# Designing a minibinder for NADH-dependent phenylglyoxylate dehydrogenase subunit beta

Target sequence: MKKKVLVFEPKKCIGCRLCEGYCAMTHYGVNNPSKSRIRIIRNHKKQIDIAIYCHQCINPPCVEACKFNALSVDSETGAISVEEENCTACRMCVEKCPYAVPSIHPDNNIIMICDLCGGEPKCVEICPENAIQYLEIHKADNIYKSIYTKQAAENLTYREEGK

Starting binder: QSKRMIRFMRRMKRLIKRAKKSGNASEEFERFLGSGDVLEAFEDLDEDDPDAEYILRMFDSISRHLRRLQ

Predicted complex (target, then binder):
Amino acid sequence: MKKKVLVFEPKKCIGCRLCEGYCAMTHYGVNNPSKSRIRIIRNHKKQIDIAIYCHQCINPPCVEACKFNALSVDSETGAISVEEENCTACRMCVEKCPYAVPSIHPDNNIIMICDLCGGEPKCVEICPENAIQYLEIHKADNIYKSIYTKQAAENLTYREEGK
Amino acid sequence: QSKRMIRFMRRMKRLIKRAKKSGNASEEFERFLGSGDVLEAFEDLDEDDPDAEYILRMFDSISRHLRRLQ
Repeated sequence: MKKKVLVFEPKKCIGCRLCEGYCAMTHYGVNNPSKSRIRIIRNHKKQIDIAIYCHQCINPPCVEACKFNALSVDSETGAISVEEENCTACRMCVEKCPYAVPSIHPDNNIIMICDLCGGEPKCVEICPENAIQYLEIHKADNIYKSIYTKQAAENLTYREEGK
Repeated sequence: QSKRMIRFMRRMKRLIKRAKKSGNASEEFERFLGSGDVLEAFEDLDEDDPDAEYILRMFDSISRHLRRLQ
């Protein structure tokens, strides 16, 4: 089975936050962004929305950081699986994630980490613009490179204008 | 309830896609406002409920985006 990962394209995002609501509804039965495993953060100055979402790392720092064996990689999907009985809410996985994605559920104090909804990610299903997609790694990498290339070009433009 | 909110979110997705396809975002938005889906989504929520505020922000963001499509 080819491993797929989530990838987000900021330019396609309209900021509707349907992905947040759908994630919270799917996992916890409430439309509450504090209970969503994907977050949309808006930069009001630049009028851009950024997703905070699990990237399904090949060598996940969150699993390595967990001292209580609460986190593992699901062999079928590559998603992070949480053994809730073992979670102590120590937040080490949050601190070690390079994207700061994991967060503690506010009511039950168990870490919330994306499980890809078992291989059928609801955030992808509900997105009207395909801003978040579930793709094979090589296709996701191409999108990631495209995003970085655009950022690099934008930075060069600022330098030329300012100097 | 959960099923109502999921249905509402699916209808909002459909609204966005129709508005892009039809080229008349104002008409699609007005039809959605007149539907029972909006009232149903707020039926069990207080005005001060954080979920109500979140729904209103989603609605505002979508409304703003749909106006840009005109």

All structures and outcomes here are a model's predictions, untested by experiment.

## Round 1: Arg10→Lys, Lys13→Phe, Ile16→Arg

Problem: Binder Arg10 hydrogen-bonds to target Tyr22 and salt-bridges Glu125. Binder Lys13 bonds to the target's Glu125 backbone and lies against Ile126 and Pro128, while binder Ile16 touches target Ile14 and Pro128. What happens when all three change?

Solution: The variant is far less likely to bind, by the model, and has no reliable pose. Lost hydrogen bonds or a charge beside nonpolar residues could be responsible. The starting design remains the reference, the best so far, on which each round builds.

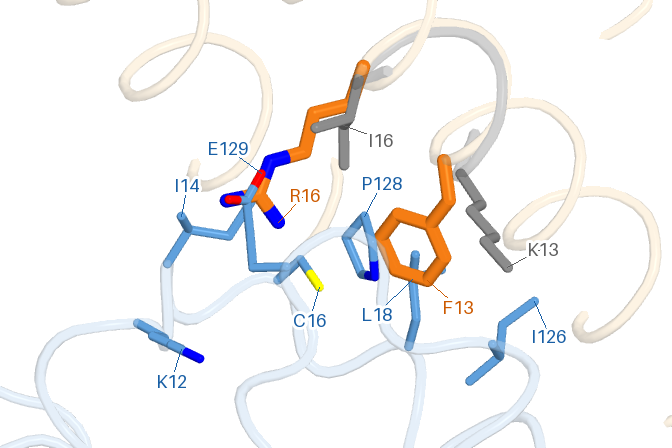
Lys13→Phe and Ile16→Arg overlaid on the reference pose near target Ile14, Ile126 and Pro128, with old side chains gray, new ones orange and target residues blue. These views use one predicted model apiece and draw its polar contacts as dashes; the description keeps to bonds found in a majority of the models.

## Round 2: Met9→Glu, Lys13→Tyr, Lys20→Ala

Problem: Binder Met9 nestles among target Leu18, Gly21, Tyr22, Met25 and Asn31. The lysines engage the target's Glu125 backbone and Glu129. How do their replacements fare?

Solution: Binding becomes much less likely, by the model, with no dependable placement. Burying glutamate in a largely nonpolar patch is one plausible cost.

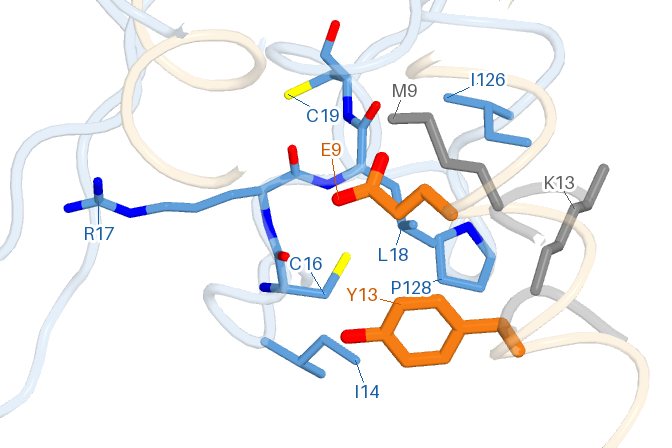
Met9→Glu and Lys13→Tyr overlaid on the reference pose near target Leu18 and Ile126.

## Round 3: Lys13→Tyr, Tyr54→Lys

Problem: Binder Lys13 meets target Glu125, Ile126 and Pro128; binder Tyr54 rests on target Asn31 and Pro33. What does exchanging them do?

Solution: The model finds binding far less likely and cannot settle on a pose. Every round so far puts a ring at binder position 13, suggesting that the slender, hydrogen-bonding lysine matters.

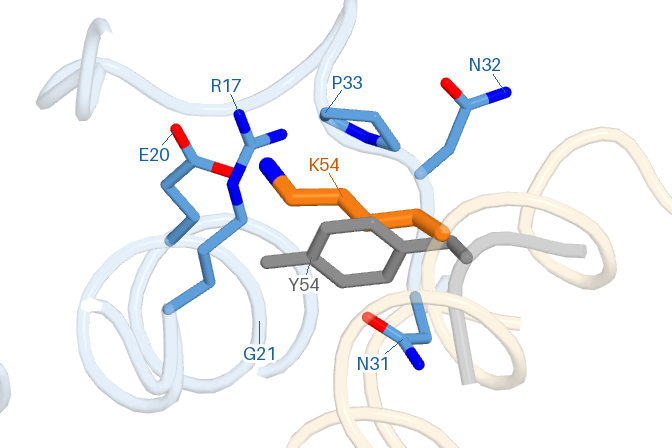
Tyr54→Lys overlaid on the reference pose near target Asn31 and Pro33.

## Round 4: Ile6→Phe, Ile55→Leu

Problem: Binder Ile6, in helix 1, touches target Tyr22 and Met25. Binder Ile55, in helix 4, grazes target Asn31. What comes of reshaping both?

Solution: This design is more likely to bind, by the model, and becomes the reference. Phe6 also reaches target Thr26 while Leu55 stays peripheral, so broader coverage by the ring may explain the gain. It comes despite losses elsewhere, including binder Arg10's salt bridge.

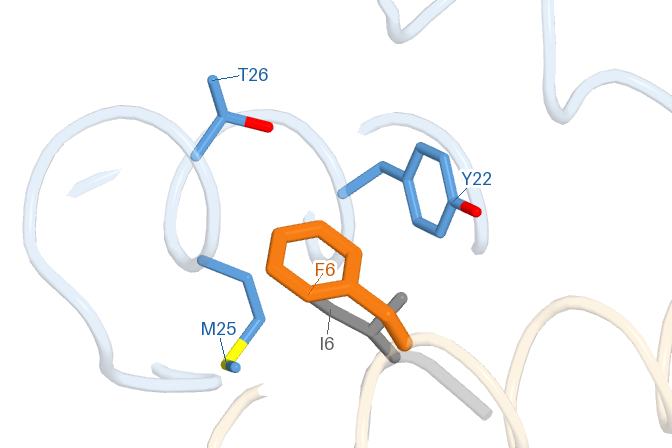
Ile6→Phe beside target Tyr22, Met25 and Thr26.

## Round 5: Lys17→Asp, His65→Leu

Problem: Binder Lys17 brushes target Pro128, and binder His65 leans on target Ile14. What do an acid and a nonpolar side chain bring?

Solution: By the model, binding is less likely. Leu65 adds target Cys16, but binder Lys13 loses its backbone hydrogen bond. Asp17 may also be unwelcome near the target's acidic Glu129.

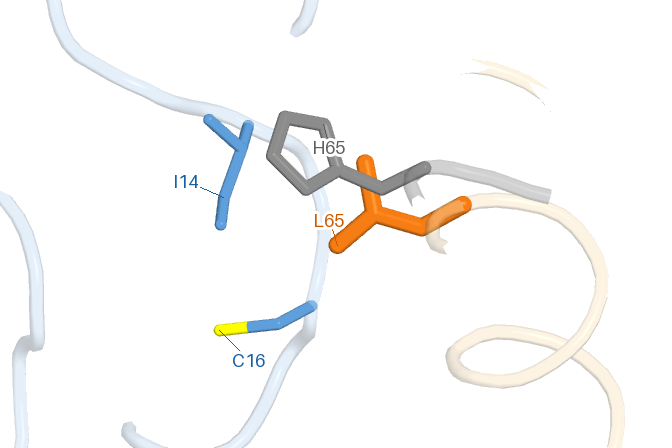
His65→Leu beside target Ile14 and Cys16.

## Round 6: Met9→Thr, Lys17→Phe, Met58→Leu

Problem: Both binder methionines touch target Leu18, and binder Lys17 skims target Pro128. How does the interface respond?

Solution: The variant is far less likely to bind, by the model, and docks differently. Thr9 has no lasting contact, Phe17 grazes target Glu160, and Leu58 meets target Tyr99 and Ala100. Threonine may be too short to anchor the original site.

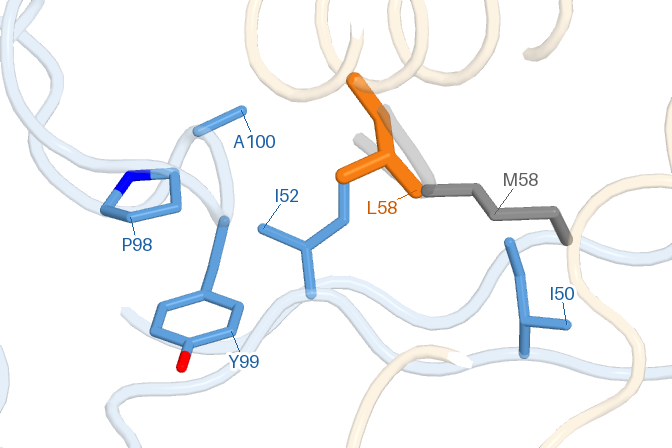
Met58→Leu near target Tyr99 and Ala100, with the old binder overlaid on the variant's pose.

## Round 7: Met9→Phe, Lys17→Arg, Met58→Phe

Problem: The same binder positions, facing target Leu18 and Pro128, all receive larger side chains. What follows?

Solution: Modelled binding is less likely, despite new contacts. Phe9 adds target Met25, binder Arg17 bonds to the target's Pro128 backbone, and Phe58 trades target Leu18 for target Arg17, Gly21 and Asn31. Rigid rings may fit less comfortably than flexible methionines.

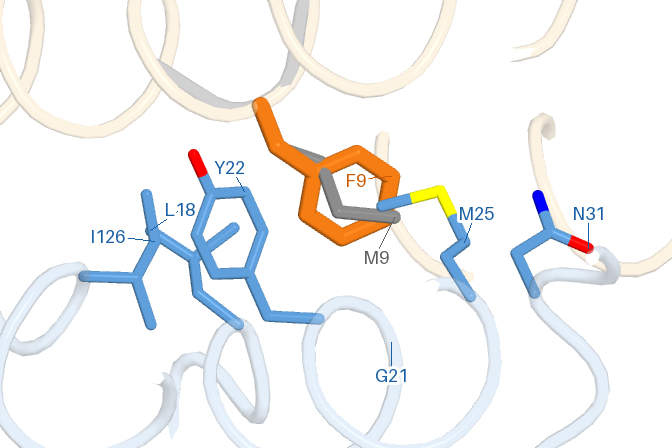
Met9→Phe among target Leu18, Tyr22 and Met25.

## Round 8: Phe6→Trp, Met9→Ser, Lys13→Ile

Problem: Binder Phe6 and Met9 cover the target helix around Tyr22, while binder Lys13 bonds to the target's Glu125 backbone. What is the combined effect?

Solution: The model rates binding much less likely and offers no trustworthy pose. Serine supplies little packing surface and isoleucine's side chain cannot hydrogen-bond, so either could contribute, as could tryptophan's bulk.

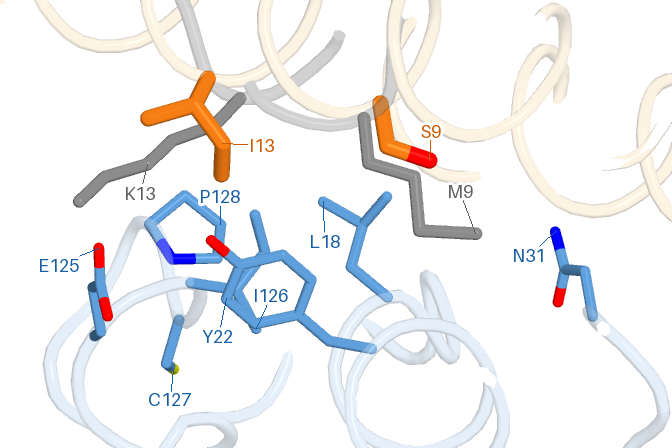
Lys13→Ile and Met9→Ser near target Leu18, Tyr22 and Glu125.

## Round 9: Phe6→Glu, Val38→Ile, Leu55→Ile

Problem: Binder Phe6 covers target Tyr22, Met25 and Thr26. Binder Val38 lacks a steady partner, and Leu55 grazes target Asn31. How does this trio fare?

Solution: It is far less likely to bind, by the model. Glu6 retains only target Tyr22, and neither isoleucine holds a contact. Binder Tyr54 gains backbone hydrogen bonds, but Arg10 loses its bond to target Tyr22. Glutamate probably covers this nonpolar surface poorly.

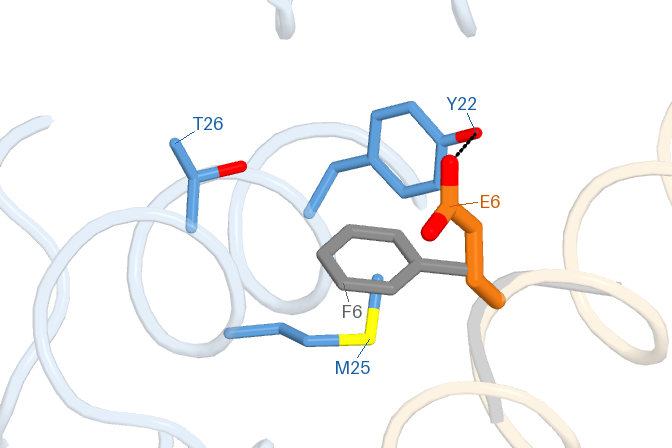
Phe6→Glu beside target Tyr22, Met25 and Thr26.

## Round 10: Ile16→Val, Asp51→Ser, Ser61→Asn

Problem: Binder Ile16 touches target Ile14, Cys16 and Pro128. Binder Asp51 and Ser61 only skim the target loops around Asn31 and Gly15. What do these mutations change?

Solution: Binding is more likely, by the model, and all three enter the reference. Ser51 and Asn61 hydrogen-bond to the target backbone at Asn31 and Gly15 respectively, while Val16 keeps target Ile14 and Pro128. Exposed loop backbone plausibly rewards these neutral polar groups, though no mutation is isolated.

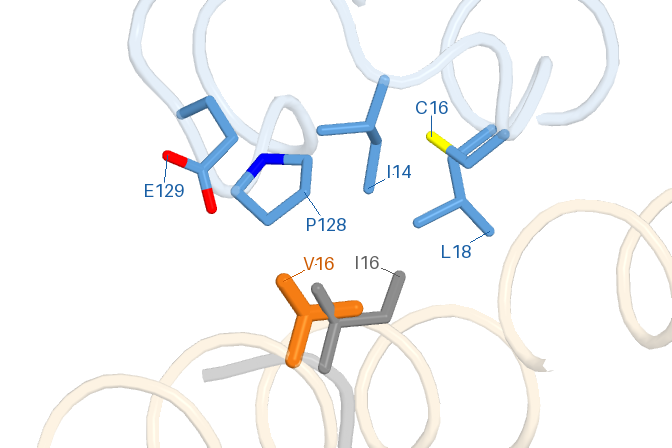
Ile16→Val near target Ile14, Cys16 and Pro128.

## Round 11: Phe6→His, Lys20→Asn, Leu55→Ile

Problem: Binder Phe6 lies on target Tyr22 and Met25, Lys20 salt-bridges target Glu129, and Leu55 brushes target Asn31. What results from replacing them?

Solution: By the model, this variant is much less likely to bind. His6 and Ile55 keep the same partners, and Asn20 swaps the salt bridge for a hydrogen bond. A more polar ring and the missing charge pair may both cost.

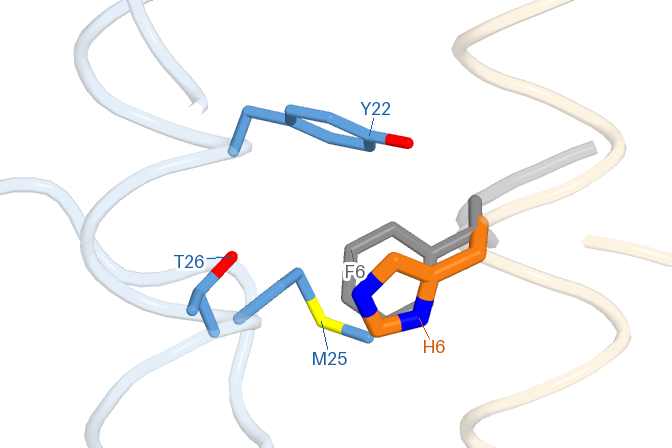
Phe6→His beside target Tyr22 and Met25.

## Round 12: Met9→Phe, Arg68→His

Problem: Binder Met9 contacts target Leu18, Gly21, Tyr22 and Asn31; binder Arg68 sits near the like-charged target Arg42. How does this pair fare?

Solution: The model judges binding less likely. His68 has no stable contact, and Phe9 adds target Met25 and Ile126, but binder Val16 loses target Ile14. As in round 7, the ring may disturb the surrounding fit.

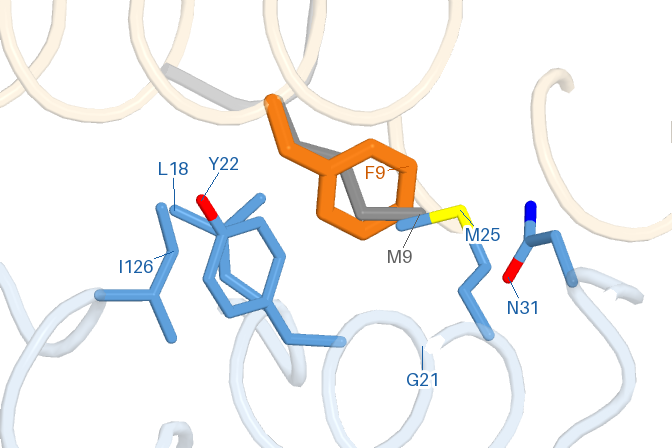
Met9→Phe among target Leu18, Met25 and Ile126.

## Round 13: Arg14→Asp, Lys17→Arg, His65→Tyr

Problem: Binder Arg14 has no regular partner, Lys17 rests on target Pro128, and His65 meets target Ile14. What do the replacements do?

Solution: The design is more likely to bind, by the model, and takes over as the reference. Binder Arg17 hydrogen-bonds to the target's Pro128 backbone, Tyr65 keeps target Ile14, and Asp14 stays unengaged. Binder Lys20 also settles against target Glu129. Arginine's reach may help, though the credit cannot be divided.

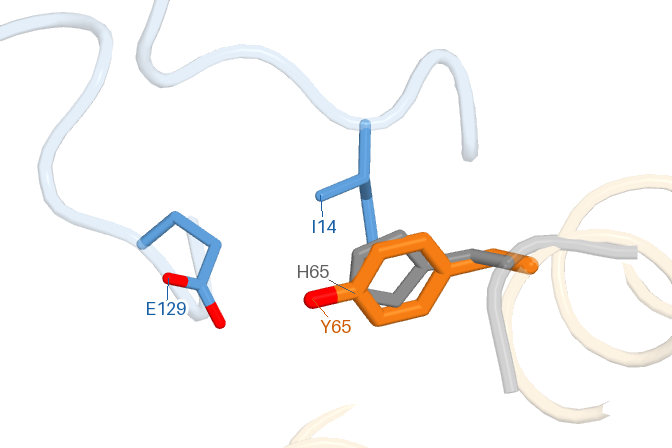
His65→Tyr with target Ile14 and Glu129.

## Round 14: Glu53→Gln, Met58→Asn, Tyr65→His

Problem: Binder Glu53 holds no contact, while Met58 and Tyr65 touch target Leu18 and Ile14 respectively. What effect do these mutations have?

Solution: Binding is about as likely as before, by the model, so the reference stands. Asn58 keeps target Leu18 and bonds to the target's Cys16 backbone, while His65 keeps target Ile14. Preserved packing may explain the tolerance.

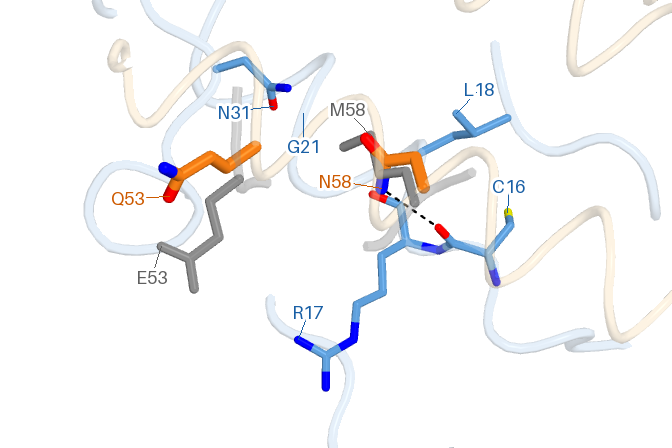
Met58→Asn and Glu53→Gln with target Cys16, Leu18 and Asn31.

## Round 15: Lys13→Asn, Tyr54→Lys

Problem: Binder Lys13 bonds to the target's Glu125 backbone, and Tyr54 spans target Asn31, Asn32 and Pro33. How do other polar residues compare?

Solution: They leave the design less likely to bind, by the model. Asn13 bonds to the target's Ile126 backbone instead, and Lys54 retains only target Pro33. Shorter reach at 13 or thinner loop coverage at 54 could account for it.

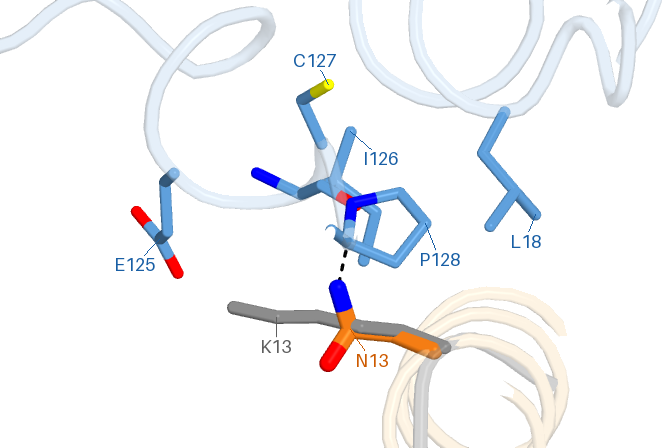
Lys13→Asn near target Glu125, Ile126 and Pro128.

## Round 16: Arg17→Tyr, Tyr54→Asn, Ile62→Trp

Problem: Binder Arg17 holds target Pro128, Tyr54 covers the target's Asn31 loop, and Ile62 touches target Cys16. What happens on changing all three?

Solution: Predicted binding is far less likely. Tyr17 loses contact, Asn54 hydrogen-bonds to target Asn31, and Trp62 keeps target Cys16 while binder Asn61 loses it. The missing arginine bond and crowding by tryptophan are plausible causes.

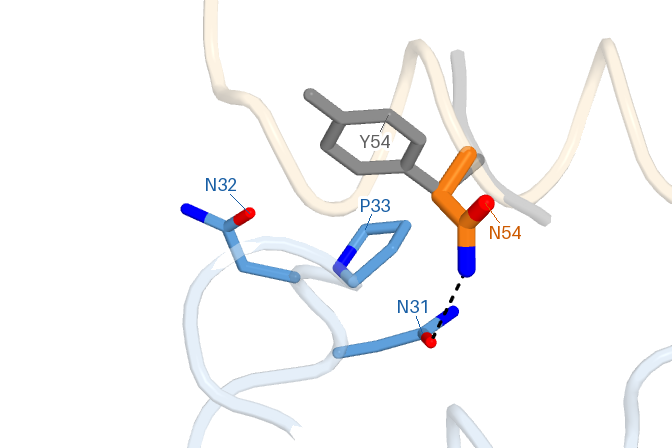
Tyr54→Asn beside target Asn31, Asn32 and Pro33.

## Round 17: Tyr54→Asn, Met58→Asn

Problem: Binder Tyr54 lies along the target's Asn31 loop, and Met58 meets target Leu18. How do two asparagines fare?

Solution: The model finds binding about equally likely, and the reference stays. Asn54 bonds to target Asn31 and Asn58 to the target's Cys16 backbone, perhaps offsetting their smaller surfaces. This points to binder position 17 or 62 for round 16's decline.

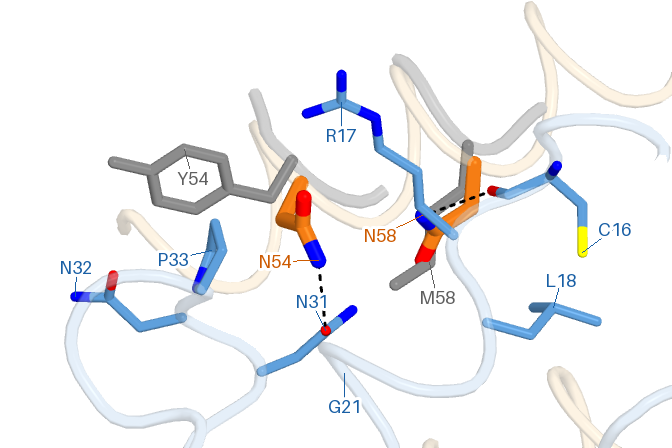
Met58→Asn and Tyr54→Asn near target Cys16, Leu18 and Asn31.

## Round 18: Phe42→Leu, Tyr54→Asn, Tyr65→His

Problem: Binder Phe42, in helix 3, has no steady target partner; the tyrosines touch the target's Asn31 loop and Ile14. What do smaller residues do?

Solution: The likelihood of binding is essentially unchanged, by the model, and the mutations are not kept. Leu42 stays unengaged, Asn54 again bonds to target Asn31, and His65 keeps target Ile14. Neither tyrosine appears indispensable.

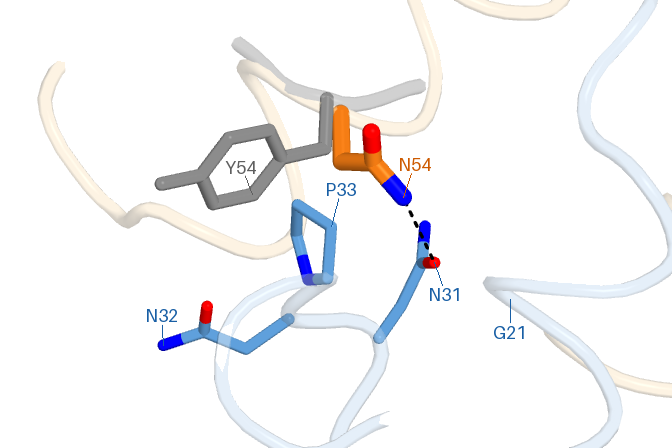
Tyr54→Asn with target Gly21, Asn31 and Pro33.

## The resulting design

The best design, from round 13, carries Ile6→Phe, Arg14→Asp, Ile16→Val, Lys17→Arg, Asp51→Ser, Ile55→Leu, Ser61→Asn and His65→Tyr. By the model, it is far more likely to bind than the start, and its interface is predicted with confidence.

Final binder: QSKRMFRFMRRMKDLVRRAKKSGNASEEFERFLGSGDVLEAFEDLDEDDPSAEYLLRMFDNISRYLRRLQ

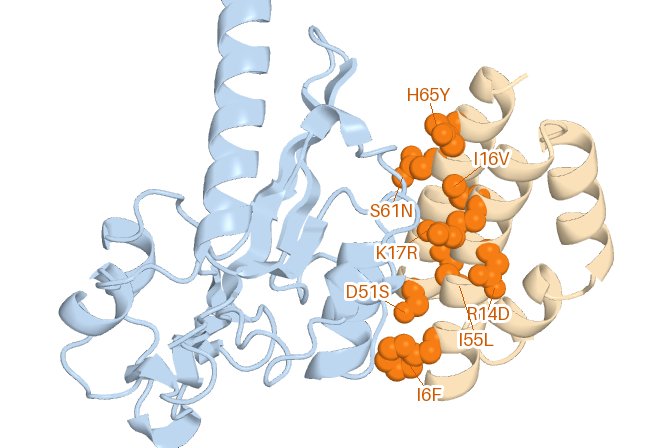
The whole complex, with the target pale blue, the binder pale orange and side chains that differ from the start as orange spheres.

## What this target wants

Mutations always came in groups, so preferences at single positions are inferences. On binder helix 1, the predictions favor hydrophobic Phe6 and flexible Met9 against the target helix bearing Leu18, Tyr22 and Met25. They also favor small, nonpolar Val16 and long, positive Lys13, Arg17 and Lys20 along the target stretch from Glu125 to Glu129.

On binder helix 4, they favor neutral hydrogen-bonding groups at 51 and 61 for the target's loop backbone, with Ile62 on target Cys16. Binder positions 54 and 58 tolerate asparagine, and 65 accepts tyrosine or histidine.

The predictions discourage replacing binder Met9 or Lys13, and placing an acid or aromatic ring at 17. Glutamate and histidine at 6 also look unfavorable, although both came with Leu55→Ile. Added contacts alone are a poor guide: phenylalanine at 9 touches more of the target, yet both designs carrying it are predicted less likely to bind.